# Varying a minibinder against a periplasmic heavy metal sensor

Target, a periplasmic heavy metal sensor from Ignavibacteriota (possibly a single domain): MKHLNLAVLFGLILIVSLNAQPRQRFAKFPPEKEMCRLMLNEEQQEKADQLRIEHQEKMLYLRNELSKADLEIEKLMLEENYSMTDLKKLMDGKREIRNKMEDERFNHWTAVYQLLDDDQKELWEKRFSFRKGGFGKGYGMGKHQHRMQCLN

Starting 63-residue minibinder: SLLEEILRLGEQIKDPQNKRNFSIVFGFMYDDIVDNEGELSDEEIRETLEFAASLAEWTIANE

The predicted pose of the binder on its target:
Amino acid sequence: MKHLNLAVLFGLILIVSLNAQPRQRFAKFPPEKEMCRLMLNEEQQEKADQLRIEHQEKMLYLRNELSKADLEIEKLMLEENYSMTDLKKLMDGKREIRNKMEDERFNHWTAVYQLLDDDQKELWEKRFSFRKGGFGKGYGMGKHQHRMQCLN
Amino acid sequence: SLLEEILRLGEQIKDPQNKRNFSIVFGFMYDDIVDNEGELSDEEIRETLEFAASLAEWTIANE
Repeated sequence: MKHLNLAVLFGLILIVSLNAQPRQRFAKFPPEKEMCRLMLNEEQQEKADQLRIEHQEKMLYLRNELSKADLEIEKLMLEENYSMTDLKKLMDGKREIRNKMEDERFNHWTAVYQLLDDDQKELWEKRFSFRKGGFGKGYGMGKHQHRMQCLN
Repeated sequence: SLLEEILRLGEQIKDPQNKRNFSIVFGFMYDDIVDNEGELSDEEIRETLEFAASLAEWTIANE
């Protein structure tokens, strides 16, 4: 009866533990208090929706420009006698487009960050600042975690 | 795929405000992956998507 269920449970737990020293399905599941800080109020939700639409429009334009720049480089390199000066000029133009995309990513991240309250900002820095060479340095500075709970 | 699982979990959220919240936060994670295409490792992408799945499951459990 209950003893049979316990023996099966122990067997399954042991097998999973021995086989699952890689990540368990949610081994990085954050504490409940971190998840509740991702709950936005209605005003934050409305502002976030608008910011996302504006960001997606800007990035769509810039991705299209980047695709066109890549095509121009490909066309140039099909020429039998293409010049390195012309290739460098096209590569410089492509770099400028990527710089604008990086600026837009930073501006968007900053705009969303600024609509958050202080506890939410701390989590956002921790989870979304791990980009290399960008405006984040990775894992954030949450060395001193506050004990927080959702107080619905 | 993991992405398909996340979307399926998001559809299971019943409270409209909770579903909207998940869509916004997951949308942000997805945009971050797309905006940094070619700069993120497969592991970094998978970690972000696993976090999104965890958020969806947490949201369902706390409805």

The binder's second helix lay along the target's polar Gln45, Asp49 and Arg52 and hydrophobic Val112, Trp124 and Phe128. Its third helix covered the target's Phe26, Phe29, Met35, Leu38 and Met39. All structures and binding changes here were computed from modelled interfaces, not measured.

## Glutamine 17 to arginine, asparagine 62 to aspartate

The calculation strongly disfavored this variant. Binder Gln17 had only grazed target Leu40, Glu42 and Gln45, and binder Asn62 target Glu32. No reliable pose emerged, and such marginal contacts did not explain why.

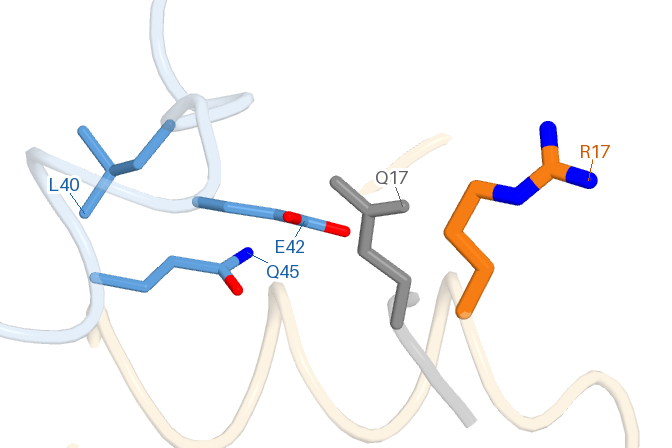
Glutamine 17 to arginine, laid onto the earlier pose (old side chain gray, new orange), with target Leu40, Glu42 and Gln45 in blue. In every panel, a dashed line is a polar contact in that particular model; some don't hold up in repeat predictions, and the text doesn't count them.

## Phenylalanine 28 to isoleucine, glutamate 57 to arginine

Together these were predicted to be harmful. Binder Ile28 kept target Val112 and Trp124 but traded His108 for Arg52, while binder Arg57 left target Phe26. A short, branched side chain may have filled the ring's space poorly, though either change could have been responsible.

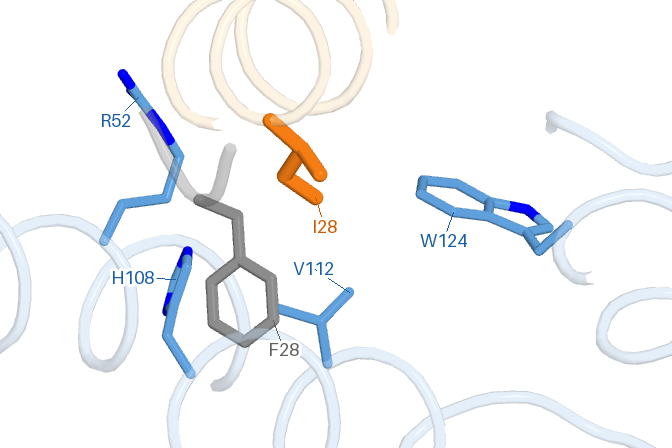
Phenylalanine 28 to isoleucine, with target Arg52, His108, Val112 and Trp124.

## Isoleucine 45 to valine

This change was predicted to be neutral. Neither side chain at this third-helix position touched the target consistently, so removing one carbon probably mattered little.

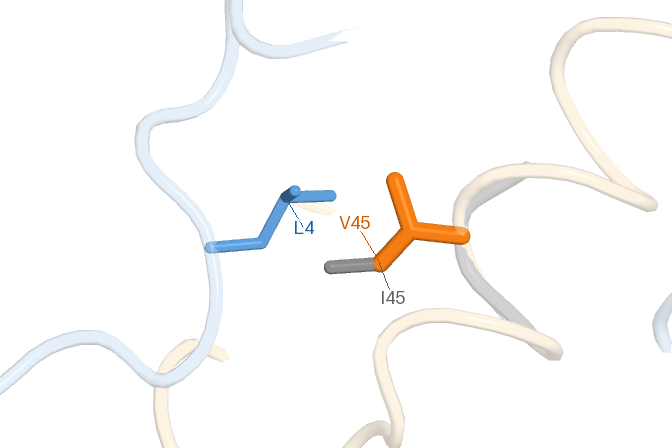
Isoleucine 45 to valine, with target Leu4.

## Glutamate 39 to glutamine

Removing this charge was predicted to be harmless. Glu39, in a binder loop, had only brushed target Arg105 and Lys132, and glutamine made no lasting contact. The charge apparently contributed little.

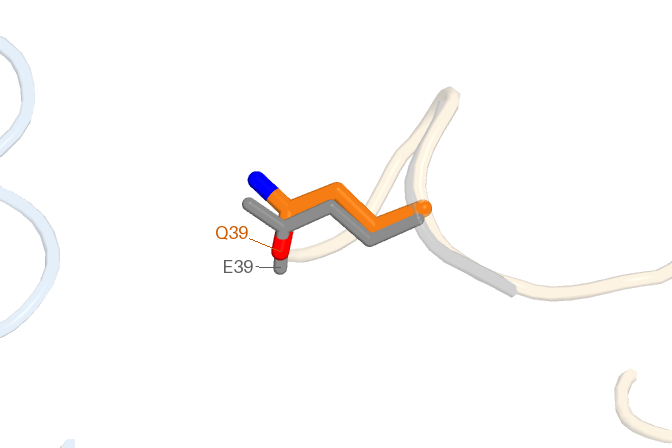
Glutamate 39 to glutamine, with no target residue close enough to draw.

## Glutamine 17 to isoleucine, asparagine 21 to valine

The pair was predicted to be deleterious. Binder Asn21 had packed against target Met39 and hydrogen-bonded to the backbone of Leu38 and Leu40, bonds that a valine side chain cannot make. The binder adopted a different pose, with its Ile17 against target His3, which obscured each change's role.

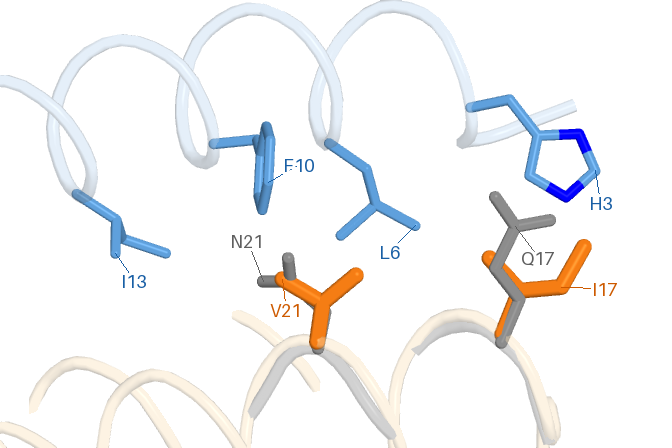
Glutamine 17 to isoleucine and asparagine 21 to valine, with target His3, Leu6, Phe10 and Ile13.

## Phenylalanine 28 to tyrosine

The calculation had no clear preference here. Binder Tyr28 kept target His108, Val112 and Trp124 and added Phe128, although the salt bridge from binder Asp32 to target Arg131 disappeared. In this design, the extra hydroxyl seemed to be tolerated.

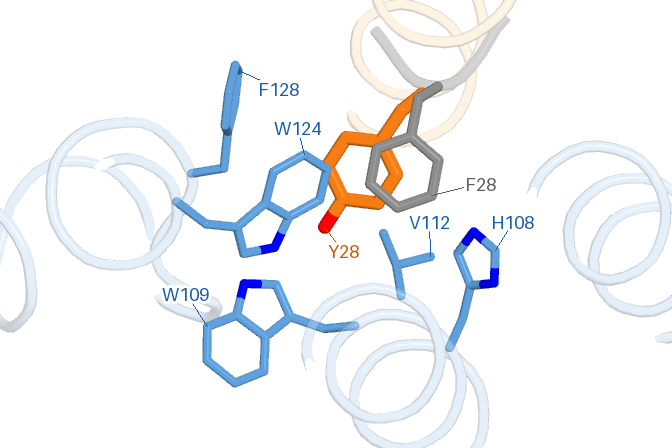
Phenylalanine 28 to tyrosine, with target His108, Val112, Trp124 and Phe128.

## Phenylalanine 28 to leucine, aspartate 31 to tyrosine

This variant was disfavored by the calculation. Binder Leu28 no longer reached target His108. Binder Tyr31 rested on target His55, giving up the aspartate's salt bridge to Arg52 and hydrogen bond to Gln56. Lost packing and lost charge pairing were both plausible causes.

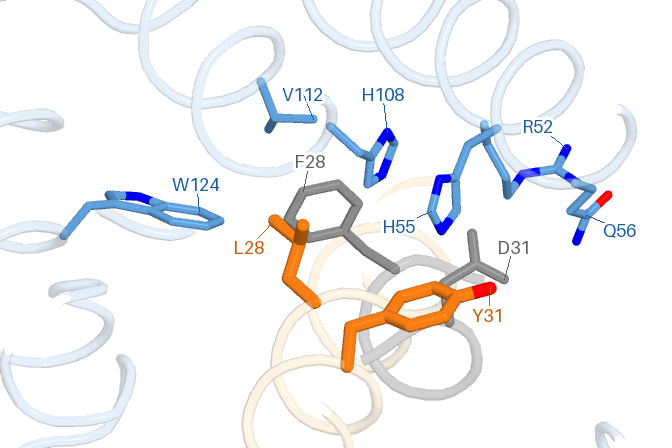
Phenylalanine 28 to leucine and aspartate 31 to tyrosine, with target Arg52, His55, His108 and Trp124.

## Arginine 46 to phenylalanine

This swap was predicted to be neither helpful nor harmful. Binder Arg46 had scarcely reached target Arg23, whereas the ring packed against Ala20 and Arg23. Extra packing at this edge evidently brought no net gain.

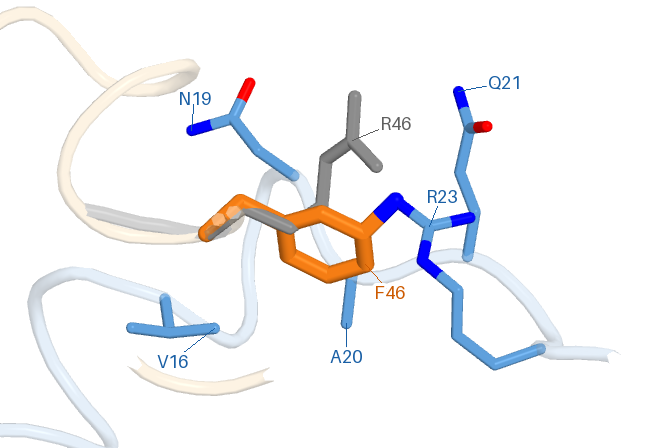
Arginine 46 to phenylalanine, with target Ala20 and Arg23.

## Phenylalanine 51 to isoleucine, tryptophan 58 to methionine

These changes were predicted to be severely deleterious. Binder Phe51 had covered target Pro30, Met35, Leu38 and Arg127, and binder Trp58 had covered Glu32, Met35, Cys36 and Met39. Without the two rings, no dependable pose was found, suggesting that at least one anchored the third helix.

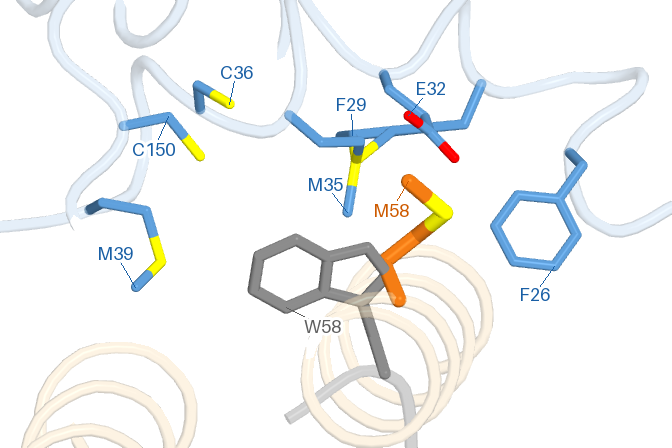
Tryptophan 58 to methionine, with target Glu32, Met35, Cys36 and Met39.

## Glutamate 57 to alanine

Trimming this side chain was predicted to be harmless. The binder's glutamate had packed against target Phe26, which alanine only skimmed. Binder Ala53 picked up that ring, perhaps compensating.

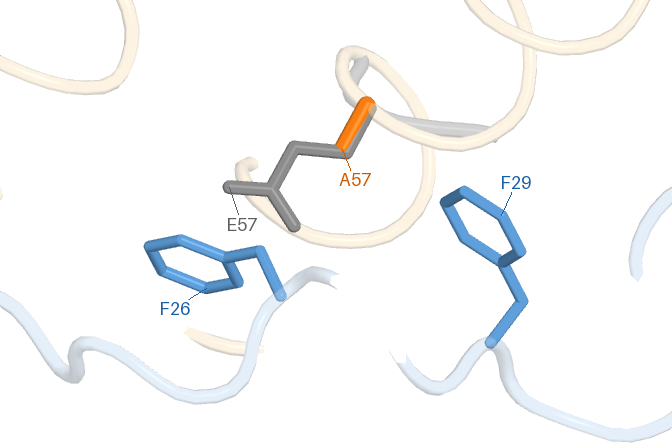
Glutamate 57 to alanine, with target Phe26 and Phe29.

## Asparagine 21 to valine, glutamate 57 to aspartate

The combination was predicted to be neutral. Neither new residue kept a stable target contact, and the binder sat in a different pose. The contacts did not explain this tolerance, which cautioned against calling binder Asn21 essential.

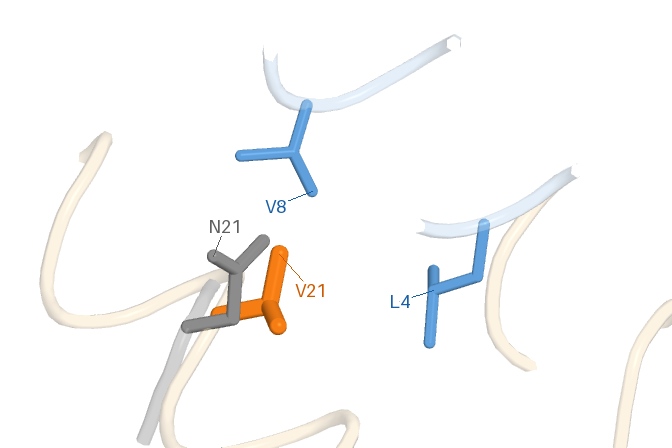
Asparagine 21 to valine, with target Leu4 and Val8.

## Isoleucine 24 to methionine

This single change was predicted to be very harmful. Binder Ile24 had packed against target Gln45 and Asp49, and methionine left no trustworthy pose. Both side chains are hydrophobic, so shape probably mattered: isoleucine is compact and branched, methionine longer and more flexible.

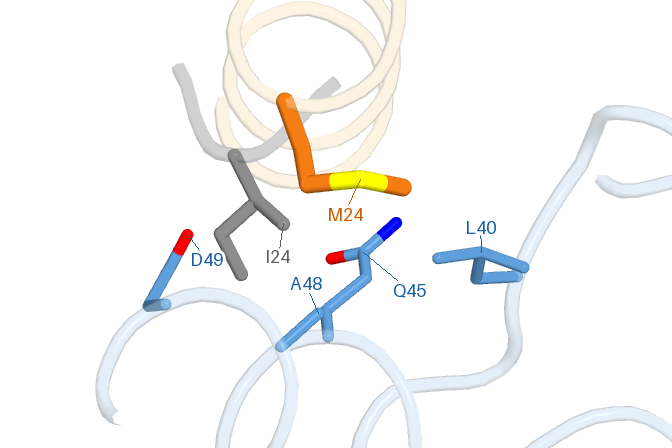
Isoleucine 24 to methionine, with target Leu40, Gln45, Ala48 and Asp49.

## Phenylalanine 51 to tyrosine, glutamate 57 to tyrosine

The calculation favored this variant, which replaced the starting sequence as the best design so far. Binder Tyr51 kept the old ring's contacts, added target Phe128 and Glu34, and hydrogen-bonded to Glu34. Binder Tyr57 reached target Phe29 as well as Phe26. A polar tip near an acid and a ring among rings both made chemical sense, but their contributions could not be separated.

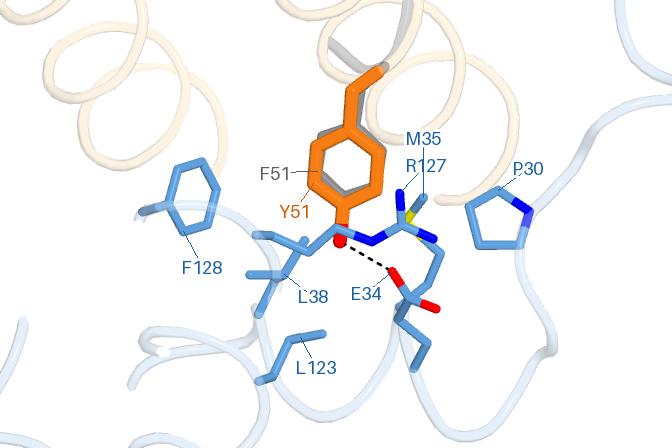
Phenylalanine 51 to tyrosine, with target Glu34, Met35, Leu38, Arg127 and Phe128.

## Tyrosine 51 to asparagine

Against the double-tyrosine design, this change was strongly disfavored by the calculation. Binder Asn51 hydrogen-bonded to target Arg127 and still touched Phe128, but lost Pro30, Glu34, Met35 and Leu38. A small polar group apparently could not replace the ring's broad packing.

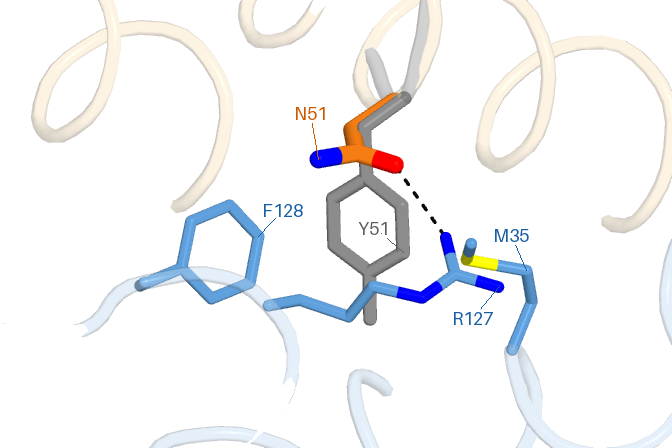
Tyrosine 51 to asparagine, with target Met35, Arg127 and Phe128.

## Asparagine 36 to arginine

This change was predicted to be beneficial and joined both tyrosines in the best design so far. Binder Asn36 had hardly touched target Arg105, whereas arginine packed against it despite their like charges. Arginines can stack, especially with acids nearby. The pose also shifted, bringing binder Phe28 off target Ala48 and onto His108 and Phe135, so the gain may have been indirect.

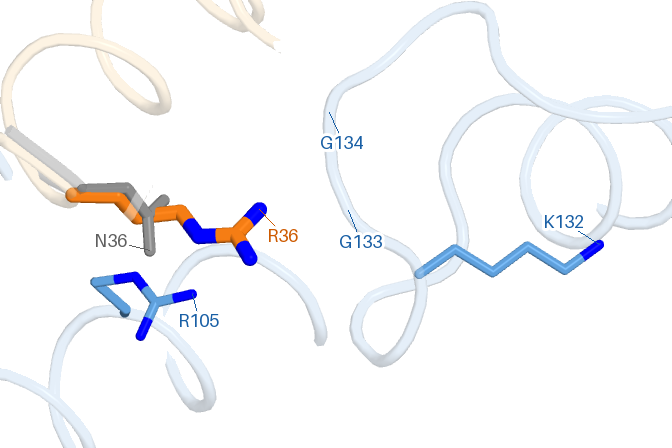
Asparagine 36 to arginine, with target Arg105, Lys132, Gly133 and Gly134.

## Phenylalanine 28 to tyrosine, glutamate 39 to serine

In the Arg36 design, this pair was predicted to be harmful. Binder Tyr28 hydrogen-bonded to the backbone of target Ala48 and touched Arg52, but lost Trp109 and Phe135. Binder Ser39 merely grazed target Lys132, as the glutamate had Arg105. The lost aromatic packing was a plausible cause, though the serine could have contributed.

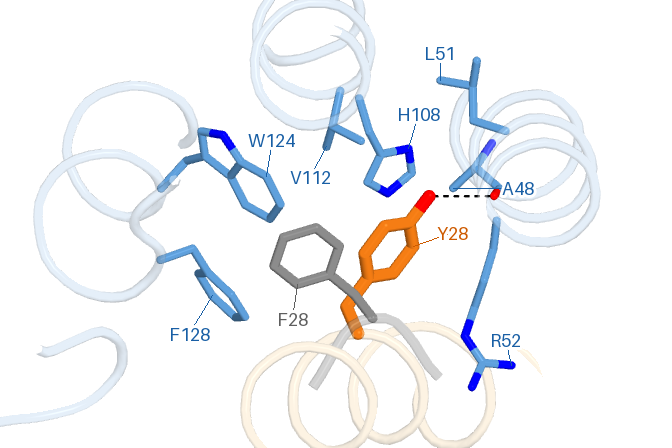
Phenylalanine 28 to tyrosine, with target Ala48, Arg52, His108 and Trp124.

## Tyrosine 57 to leucine

Leucine was predicted to be helpful, and this variant became the best design so far. By then, binder Tyr57 lay against target Pro22, Arg23 and Phe26. Leucine sat against Phe26 and Phe29 instead, perhaps fitting those rings more snugly. Binder Gln17 also gained a backbone hydrogen bond with target Gln45.

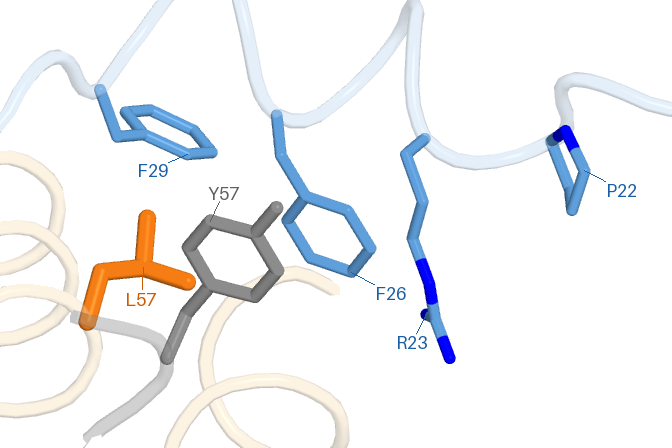
Tyrosine 57 to leucine, with target Pro22, Arg23, Phe26 and Phe29.

## Phenylalanine 28 to tyrosine in the Leu57 design

Here the change was predicted to be highly deleterious. Binder Tyr28 gained target Phe128 but again lost Trp109 and Phe135. Binder Met29 and Asp32 also left Phe135, and binder Arg36 lost a hydrogen bond to the backbone of target Gly133. The hydroxyl probably disturbed packing against this target loop, which the starting design had not relied on. That would explain why it was tolerated earlier.

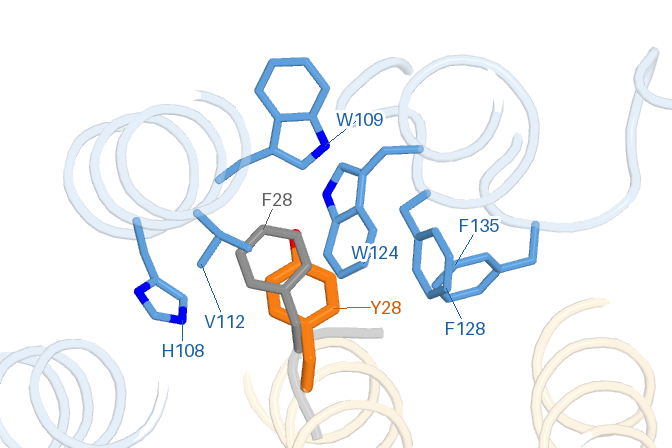
Phenylalanine 28 to tyrosine, with target Trp109, Trp124, Phe128 and Phe135.

## The resulting design

The best design overall carried asparagine 36 to arginine, phenylalanine 51 to tyrosine and glutamate 57 to leucine. The calculation strongly favored it over the start and placed its interface with confidence.

Its sequence: SLLEEILRLGEQIKDPQNKRNFSIVFGFMYDDIVDREGELSDEEIRETLEYAASLALWTIANE

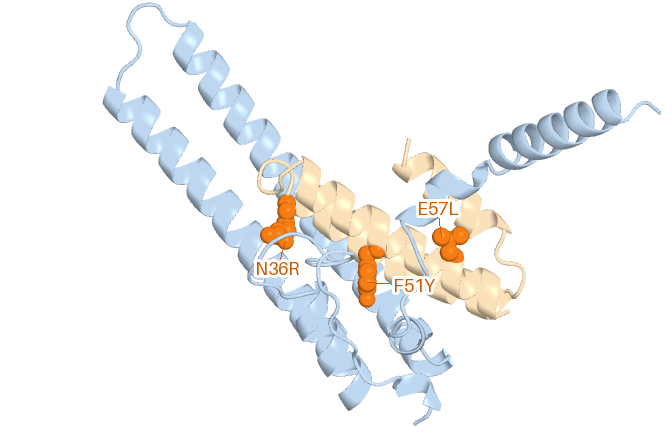
The final complex, target pale blue and binder pale orange, with side chains that differ from the start as orange spheres.

## What this target wants from a binder

On the binder's second helix, the predictions favored compact, branched Ile24 against target Gln45 and Asp49, and Phe28 among target His108, Trp109, Val112, Trp124 and Phe135. Binder Arg36 was favored beside target Arg105 and Gly133. The modelled salt bridges paired binder Arg20 with target Glu46 and Asp49, and binder Asp31, Asp32 and Asp35 with target Arg52, Arg105 and Arg63 respectively, though none was tested alone.

On the third helix, the predictions favored an aromatic at binder position 51, where tyrosine covered target Met35 and Leu38 while bonding to Glu34. Leucine was preferred to tyrosine at 57, against target Phe26 and Phe29. Binder Trp58 covered target Met35, Cys36 and Met39, but was only tested in a pair. Positions 39, 45 and 46 each tolerated a substitution without gain.

The predictions argued against methionine at binder position 24, a small polar residue at 51, and tyrosine at 28 once target Phe135 had joined the interface. Variants that removed the ring at 28 were also disfavored, although each carried a second change.